Designing a minibinder against a plasmid maintenance killer protein

A tyrosine, next to an arginine and a proline, marked one end of the binding site on this target, a cyanobacterial protein of the plasmid maintenance system killer family. The binder was a 79-residue miniprotein that met the site with two helices. All structures and effects described here were predicted by computation, and none came from a binding measurement.

Target sequence: MIRSAGDKRTKRFLEGDRVKECEQISRKAQLLLRQLNRAKTLQDVSSPRYNRLHQLKGELKEFYSLSIDKQYRIIFRWDSENGDAHDVGITDYH

Starting binder sequence: MSEKEKKIERKIYLYELHSEIFFAIILEALSKALSSSSSSSSSSSSDDDVRDFIFDAFDDHFDFMKKMFKEIKKILEKD

Co-folded model of the target and the binder:
Amino acid sequence: MIRSAGDKRTKRFLEGDRVKECEQISRKAQLLLRQLNRAKTLQDVSSPRYNRLHQLKGELKEFYSLSIDKQYRIIFRWDSENGDAHDVGITDYH
Amino acid sequence: MSEKEKKIERKIYLYELHSEIFFAIILEALSKALSSSSSSSSSSSSDDDVRDFIFDAFDDHFDFMKKMFKEIKKILEKD
Repeated sequence: MIRSAGDKRTKRFLEGDRVKECEQISRKAQLLLRQLNRAKTLQDVSSPRYNRLHQLKGELKEFYSLSIDKQYRIIFRWDSENGDAHDVGITDYH
Repeated sequence: MSEKEKKIERKIYLYELHSEIFFAIILEALSKALSSSSSSSSSSSSDDDVRDFIFDAFDDHFDFMKKMFKEIKKILEKD
């Protein structure tokens, strides 16, 4: 379950704010956020394999990534004891 | 709602989300293939790449469907 958002756009979408906020987020990003919010384990978001779930390296080593498209991804920290996602945000690839 | 029913409902919801992601991926791949064919000069390998991607996506989706069905069947047939 998603417990916190790392950016304002993600936070507003999770709170169910206005249709315009949903239109600013691609359909796949919306589906991935909903999948993450219902997840109890990382396995729940590892499928389909095009999610490309993996742990980030370096300064973001506490974060996992789900692929939205070639430009954007969802990142989050995972609490395996409670089955919760924290600091959920959408970032671009660099 | 019983624990059995909660478990089945969660699996059906995850199945629904997986399927919607699958369809979104397929539609995006087809849309990109149609758009790029008008401007691409090396598209013959691109056509094979789109076909292979779609075949892989269907294989992944069918594997997930079989797994989910087995899990639901096990829950419904629990002794």

The binder's first helix lay along the target from Lys40 and Asp44, past Leu31, to that tyrosine, Tyr50. Its second helix met target Pro48, Arg49 and Tyr50. Each variant was made from the best design so far, called the reference, and compared with it. All replacements were in the binder.

1. R10Y/L14Y/L17F put aromatic rings along the first helix. Binder Arg10 had formed a salt bridge with target Asp44 and touched Lys40, while Leu14 lay against target Arg38 and Asp44, and Leu17 against target Arg34 and Gln35. The combination was computed to be unfavorable and was dropped. No reliable binding pose emerged. Crowding or the loss of the arginine's charge could have been responsible, but the replacements could not be judged separately.

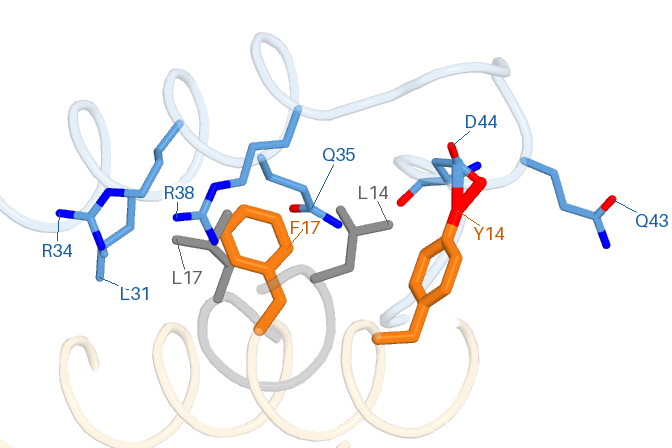
L17F and L14Y near target Arg34, Gln35, Arg38 and Asp44, with old side chains in gray, new ones in orange and target residues in blue. These views use one predicted model apiece and draw its polar contacts as dashes; the description keeps to bonds found in a majority of the models.

2. F64Y added a hydroxyl to a second-helix ring that had only grazed target Ser47. The predicted effect was positive, and the variant became the reference. Tyr64 rested against Ser47, while binder Ile21 gained contact with target Leu32, and binder Ile25 with target Pro48. No hydrogen bond appeared for the hydroxyl, so the benefit may have come from a closer seating of the binder as a whole.

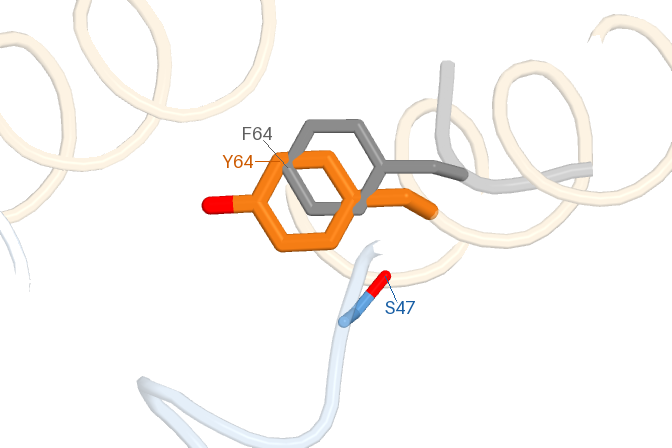
F64Y beside target Ser47.

3. R10H/D60M changed a charged residue on each helix. Binder Arg10 had paired with target Asp44, and binder Asp60 had touched target Arg49 and hydrogen-bonded to its backbone. The pair was computed to be unfavorable, leaving the reference unchanged. The binder could not be placed with confidence. Histidine is shorter than arginine and mostly neutral, and methionine accepts hydrogen bonds poorly, so either polar attachment may have been weakened.

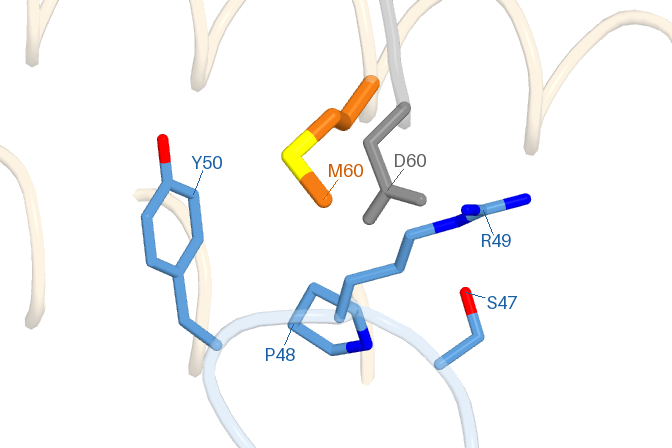
D60M with target Ser47, Pro48, Arg49 and Tyr50.

4. R10F altered only the arginine that had touched target Lys40 and paired with Asp44. Its predicted effect was negative, and Arg10 stayed. The phenylalanine still lay against Lys40, but the salt bridge disappeared, as did the contact between binder Ile21 and target Leu32. Position 10 therefore seemed to need its positive charge as well as its bulk, which also fitted variants 1 and 3.

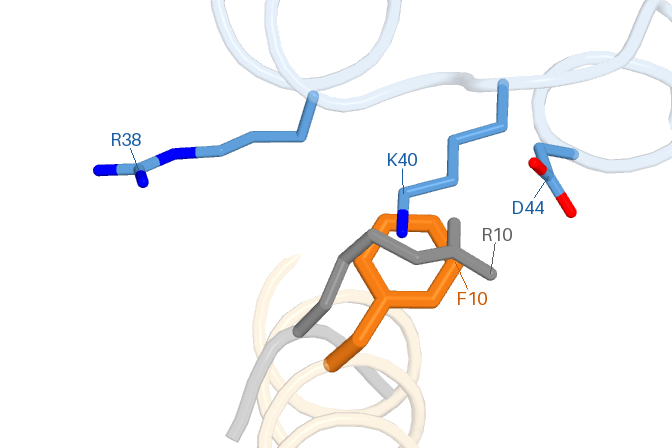
R10F among target Arg38, Lys40 and Asp44.

5. A57K lengthened a second-helix residue that had sat against target Tyr50 and hydrogen-bonded to it through the binder's backbone. This was computed to be strongly unfavorable and was discarded. The prediction gave no dependable pose. Alanine probably let the tyrosine approach the helix closely, whereas lysine would fill that space and bring a positive charge near target Arg49.

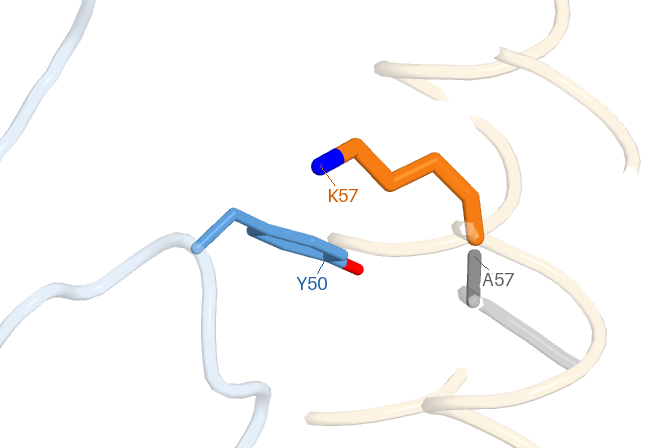
A57K next to target Tyr50.

6. I21L moved the branch point of a side chain that had nestled among target Leu31, Leu32, Gln35 and Pro48. The predicted effect was essentially neutral, so isoleucine was retained. Leucine kept the contacts with Leu31, Leu32 and Pro48 but lost Gln35. This greasy patch apparently accepted either shape of a medium-sized hydrophobic residue.

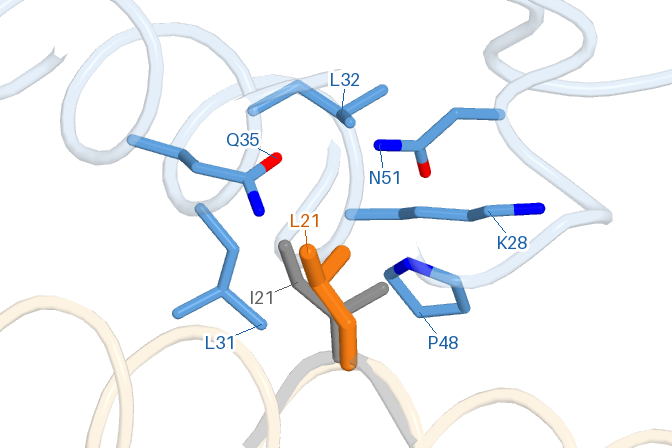
I21L surrounded by target Leu31, Leu32, Gln35 and Pro48.

7. In F22Q/I25V/K67H, the replaced Ile25 had lain against target Pro48 and Tyr50, while binder Phe22 and Lys67 had only brushed target Pro48 and Gln43, respectively. The set was computed to be unfavorable and was not kept. Gln22 settled against Pro48, Val25 exchanged Pro48 for target Lys28 while keeping Tyr50, and His67 made no lasting contact. Binder Glu20 also lost its salt bridge to target Arg27, and binder Asp56 its hydrogen bond to Tyr50. These distant losses suggested a shift in seating, though no single replacement could be blamed.

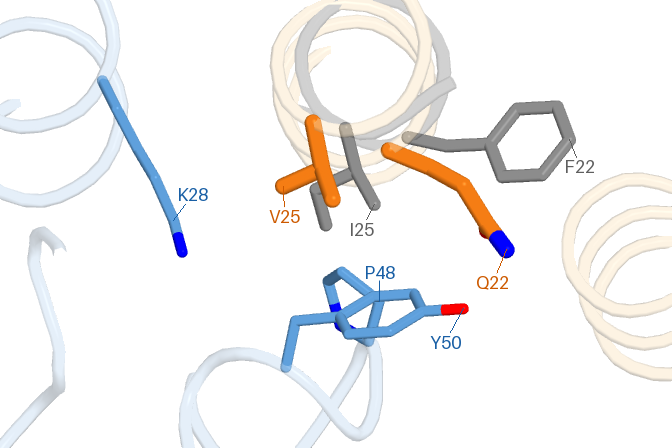
I25V and F22Q with target Lys28, Pro48 and Tyr50.

8. L14S/D56R/D60Y involved both helices. Binder Leu14 had touched target Arg38 and Asp44, Asp56 had paired with target Arg49 and hydrogen-bonded to Tyr50, and Asp60 had bonded to the backbone of Arg49. The predicted effect was strongly negative, and the reference stood. No trustworthy pose was found. Removing both acids and setting an arginine opposite Arg49 plausibly turned attraction into repulsion, although the smaller residue at 14 may also have contributed.

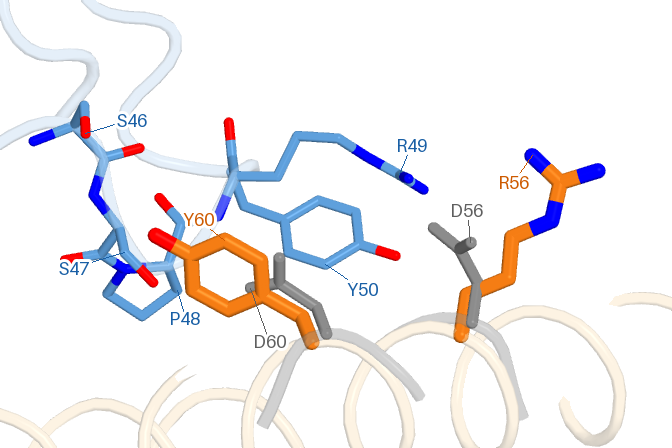
D60Y and D56R, overlaid on the earlier design's pose, near target Pro48, Arg49 and Tyr50.

9. H18N/A24L made one first-helix residue smaller and another larger. Binder His18 had hydrogen-bonded to target Ser47 and touched Pro48, while Ala24 had scarcely reached target Leu31. The pair was computed to be favorable and was carried forward. Asn18 hydrogen-bonded to both the side chain and the backbone of Ser47 and stayed against Pro48. Leu24 reached target Arg27, Lys28 and Leu31, a sensible fit because the long stems of arginine and lysine offer nonpolar surface. Either gain could have outweighed what was lost, namely binder Ile21's contact with target Gln35 and binder Asp56's hydrogen bond to target Tyr50.

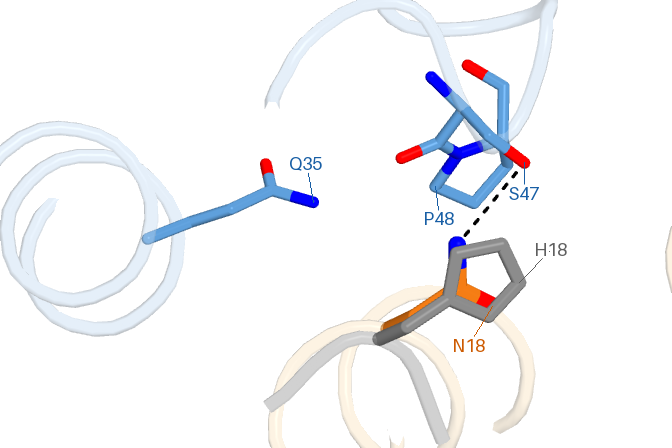
H18N with target Gln35, Ser47 and Pro48.

10. A57V/Y64F enlarged the alanine that had touched and backbone-bonded to target Tyr50, and removed the hydroxyl from the tyrosine resting on target Ser47. Here the predicted effect was negative, and neither replacement was adopted. Val57 and Phe64 still touched those partners, but the backbone hydrogen bond at 57 was gone, although binder Asp56 regained its bond to Tyr50. The result agreed with a need for a small residue at 57, but the variant also undid the favorable F64Y, so the cause remained uncertain.

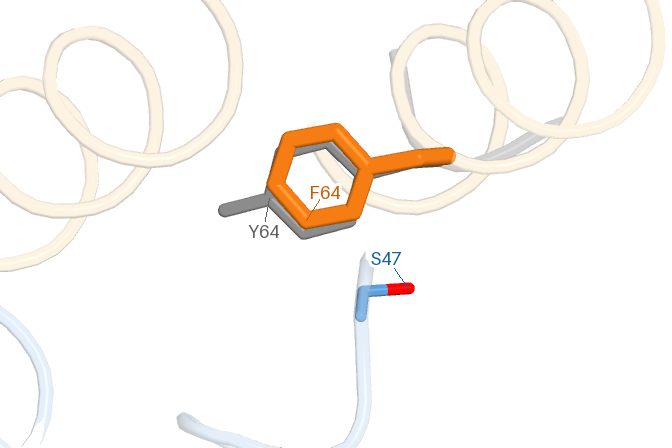
Y64F beside target Ser47.

11. K7E reversed the charge of an early first-helix residue that had made no stable contact with the target. It was computed to be favorable, giving a new reference. Glu7 formed a salt bridge with target Lys40. Binder Arg10 gained a hydrogen bond to the backbone of target Arg38, although its positive charge also came close to Lys40. The glutamate likely helped by supplying a counter-charge where basic side chains gathered.

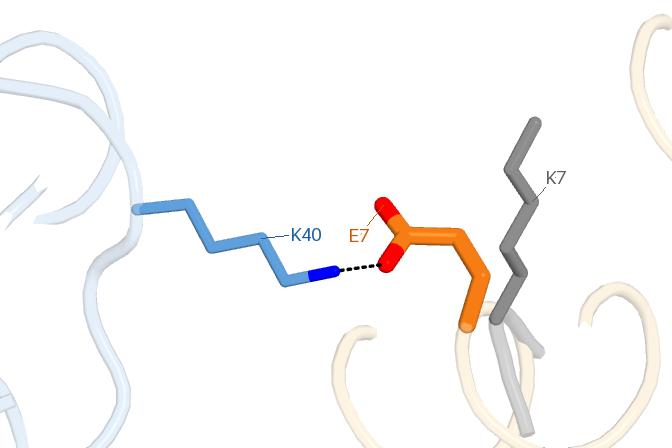
K7E facing target Lys40.

12. E9D/M68K changed a residue on each helix, neither of which had touched the target consistently. The predicted effect was negative, so both were set aside. Asp9 remained out of contact, and Lys68 only grazed target Asp44. The contacts did not explain the result. Aspartate is a poorer helix former than glutamate, so a cost within the binder itself was possible.

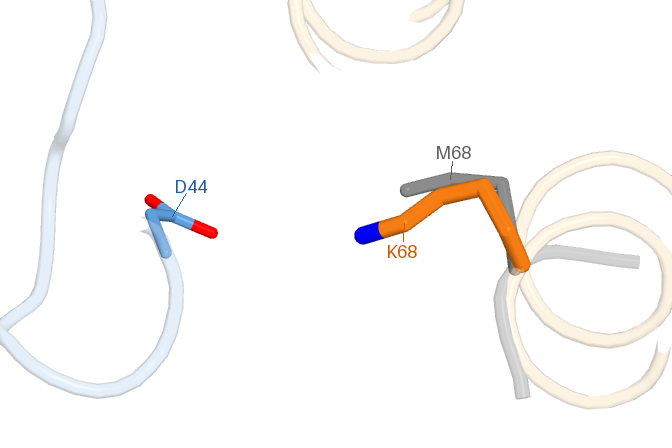
M68K near target Asp44.

13. I25H/D60S replaced the isoleucine lying on target Pro48 and Tyr50 and the aspartate bonded to the backbone of target Arg49. Together they were computed to be strongly unfavorable, and the reference was kept. His25 touched only Tyr50, whereas Ser60 preserved the backbone bond and touched Arg49 and Tyr50. Binder Asn18 traded its bonds to target Ser47 for bonds to Gln35 and Tyr50, and binder Ile21 moved off Pro48 and onto Tyr50. The first helix seemed to have slipped, perhaps because histidine suited the proline poorly, though the lost charge at 60 could also have mattered.

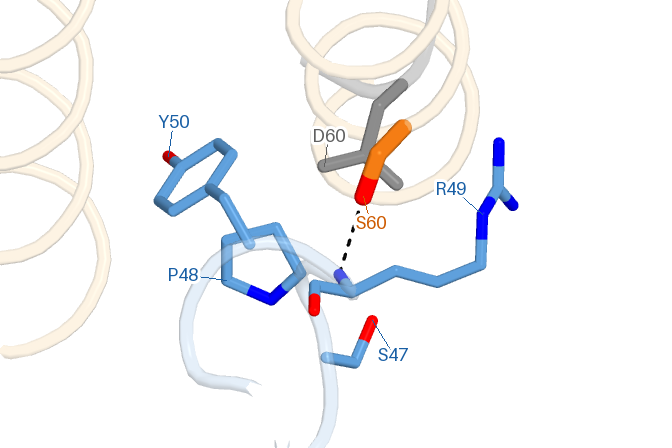
D60S with target Ser47, Pro48, Arg49 and Tyr50.

14. K74A shortened a late second-helix lysine that had no persistent target contact. The replacement was computed to be about neutral and was not taken up. Alanine made no contact either, as expected for a position away from the interface.

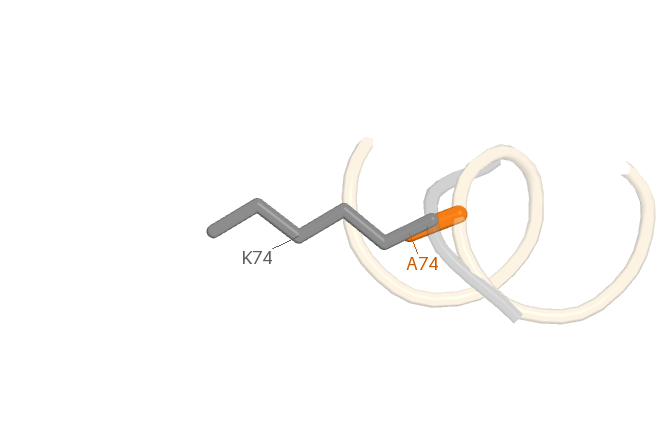
K74A, with no target residue close enough to be drawn.

15. S36K/S45K placed lysines in the first helix and the connecting loop, where neither serine had engaged the target. The predicted effect was negligible, and the serines stayed. Neither lysine found a partner, suggesting that added positive charge mattered little when it sat away from the site.

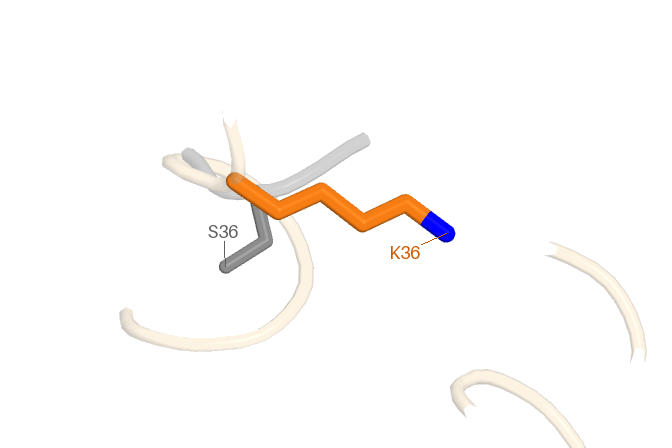
S36K, with no target residue near enough to be shown.

16. N18E/E20I changed polar residues in the middle of the first helix. Binder Asn18 had hydrogen-bonded to target Ser47 and touched Pro48, while Glu20 had paired with target Arg27 and touched Leu31. This pair was computed to be strongly unfavorable and went no further. The pose became unreliable. Glutamate lacks asparagine's side-chain hydrogen-bond donor, and isoleucine cannot form a salt bridge, so either loss may have counted.

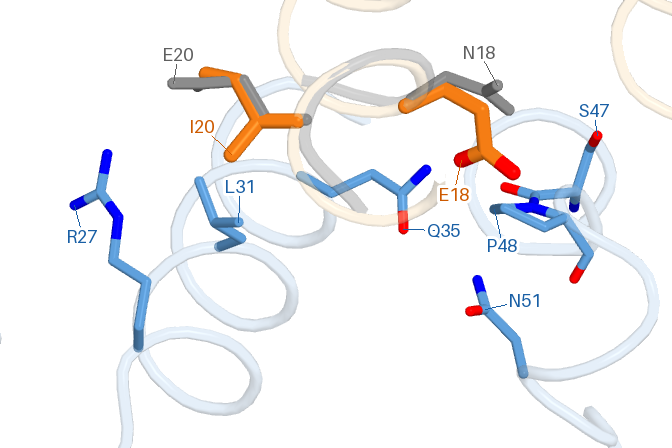
N18E and E20I, overlaid on the earlier design's pose, near target Arg27, Leu31, Ser47 and Pro48.

17. L14N/E20D/Y64Q altered binder Leu14, which had lain against target Gln35, Arg38 and Asp44, along with Glu20, the partner of target Arg27, and Tyr64, which had rested on target Ser47. The predicted effect was strongly negative, and nothing was carried over. No convincing pose was obtained. The amides would offer less nonpolar surface, and the shorter acid might have fallen short of Arg27, but their separate effects were unknown.

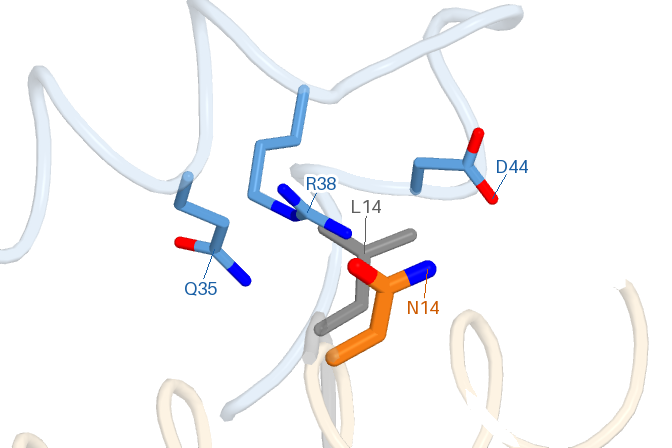
L14N among target Gln35, Arg38 and Asp44.

18. Y13D/S19T/K32E lay along the first helix, where binder Tyr13 had touched target Arg38, and Ser19 and Lys32 had made no regular contact. The set was computed to be favorable and became the reference. Asp13 stayed against Arg38 and added a salt bridge to it, Glu32 paired with target Lys70, and Thr19 remained out of contact. The binder's Glu28 also gained a salt bridge with the target's Lys28. Better charge matching was the likely reason, although no replacement was tested alone.

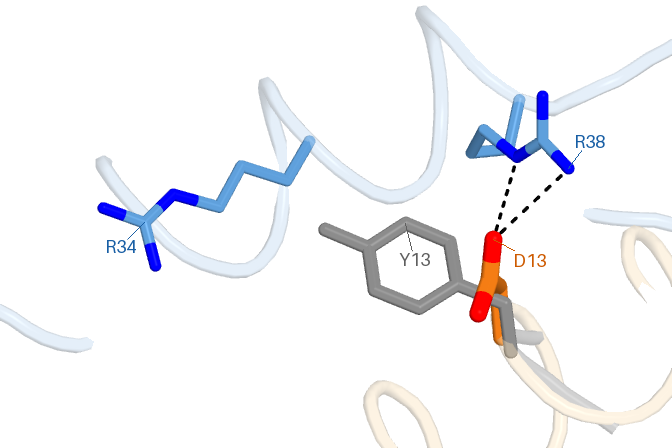
Y13D with target Arg34 and Arg38.

Variant 18 was the best design overall, carrying K7E/Y13D/H18N/S19T/A24L/K32E/F64Y. It was predicted to be far better than the starting binder, and its interface was modelled with confidence.

Final binder sequence: MSEKEKEIERKIDLYELNTEIFFLIILEALSEALSSSSSSSSSSSSDDDVRDFIFDAFDDHFDYMKKMFKEIKKILEKD

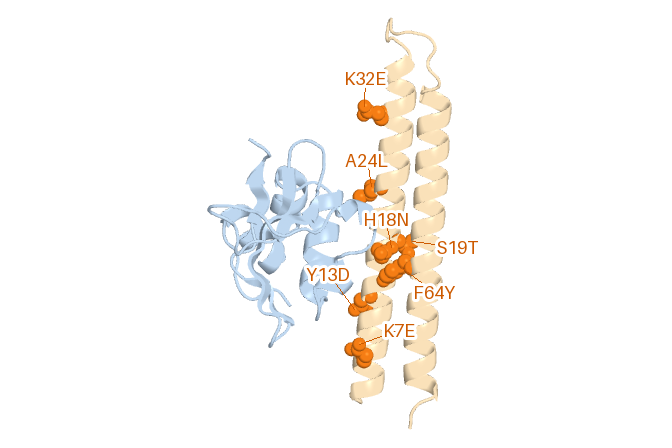
The whole final complex, with the target in pale blue, the binder in pale orange and the side chains that differ from the start as orange spheres.

The predictions favored a binder with a hydrophobic center bordered by acids. Aliphatic side chains at binder positions 14, 17, 21, 24 and 25 covered the target from Arg38 across Leu31 and Leu32 to Pro48 and Tyr50, with leucine and isoleucine about equal at 21. Around them, binder Glu7, Asp13, Glu20, Glu28, Glu32 and Asp56 met target Lys40, Arg38, Arg27, Lys28, Lys70 and Arg49, respectively. The exception was position 10, where arginine was preferred opposite target Asp44.

Near the target's tyrosine, the favored designs had asparagine at 18 and tyrosine at 64 against target Ser47, aspartate at 60 bonded to the backbone of target Arg49, and Phe53 and a small Ala57 against target Tyr50. The clearest things to avoid were a long, basic side chain at 57 and an uncharged ring at 10. With less certainty, because the replacements came in groups, the predictions also argued against polar residues at 14 or 25 and against giving up the acids at 20, 56 and 60.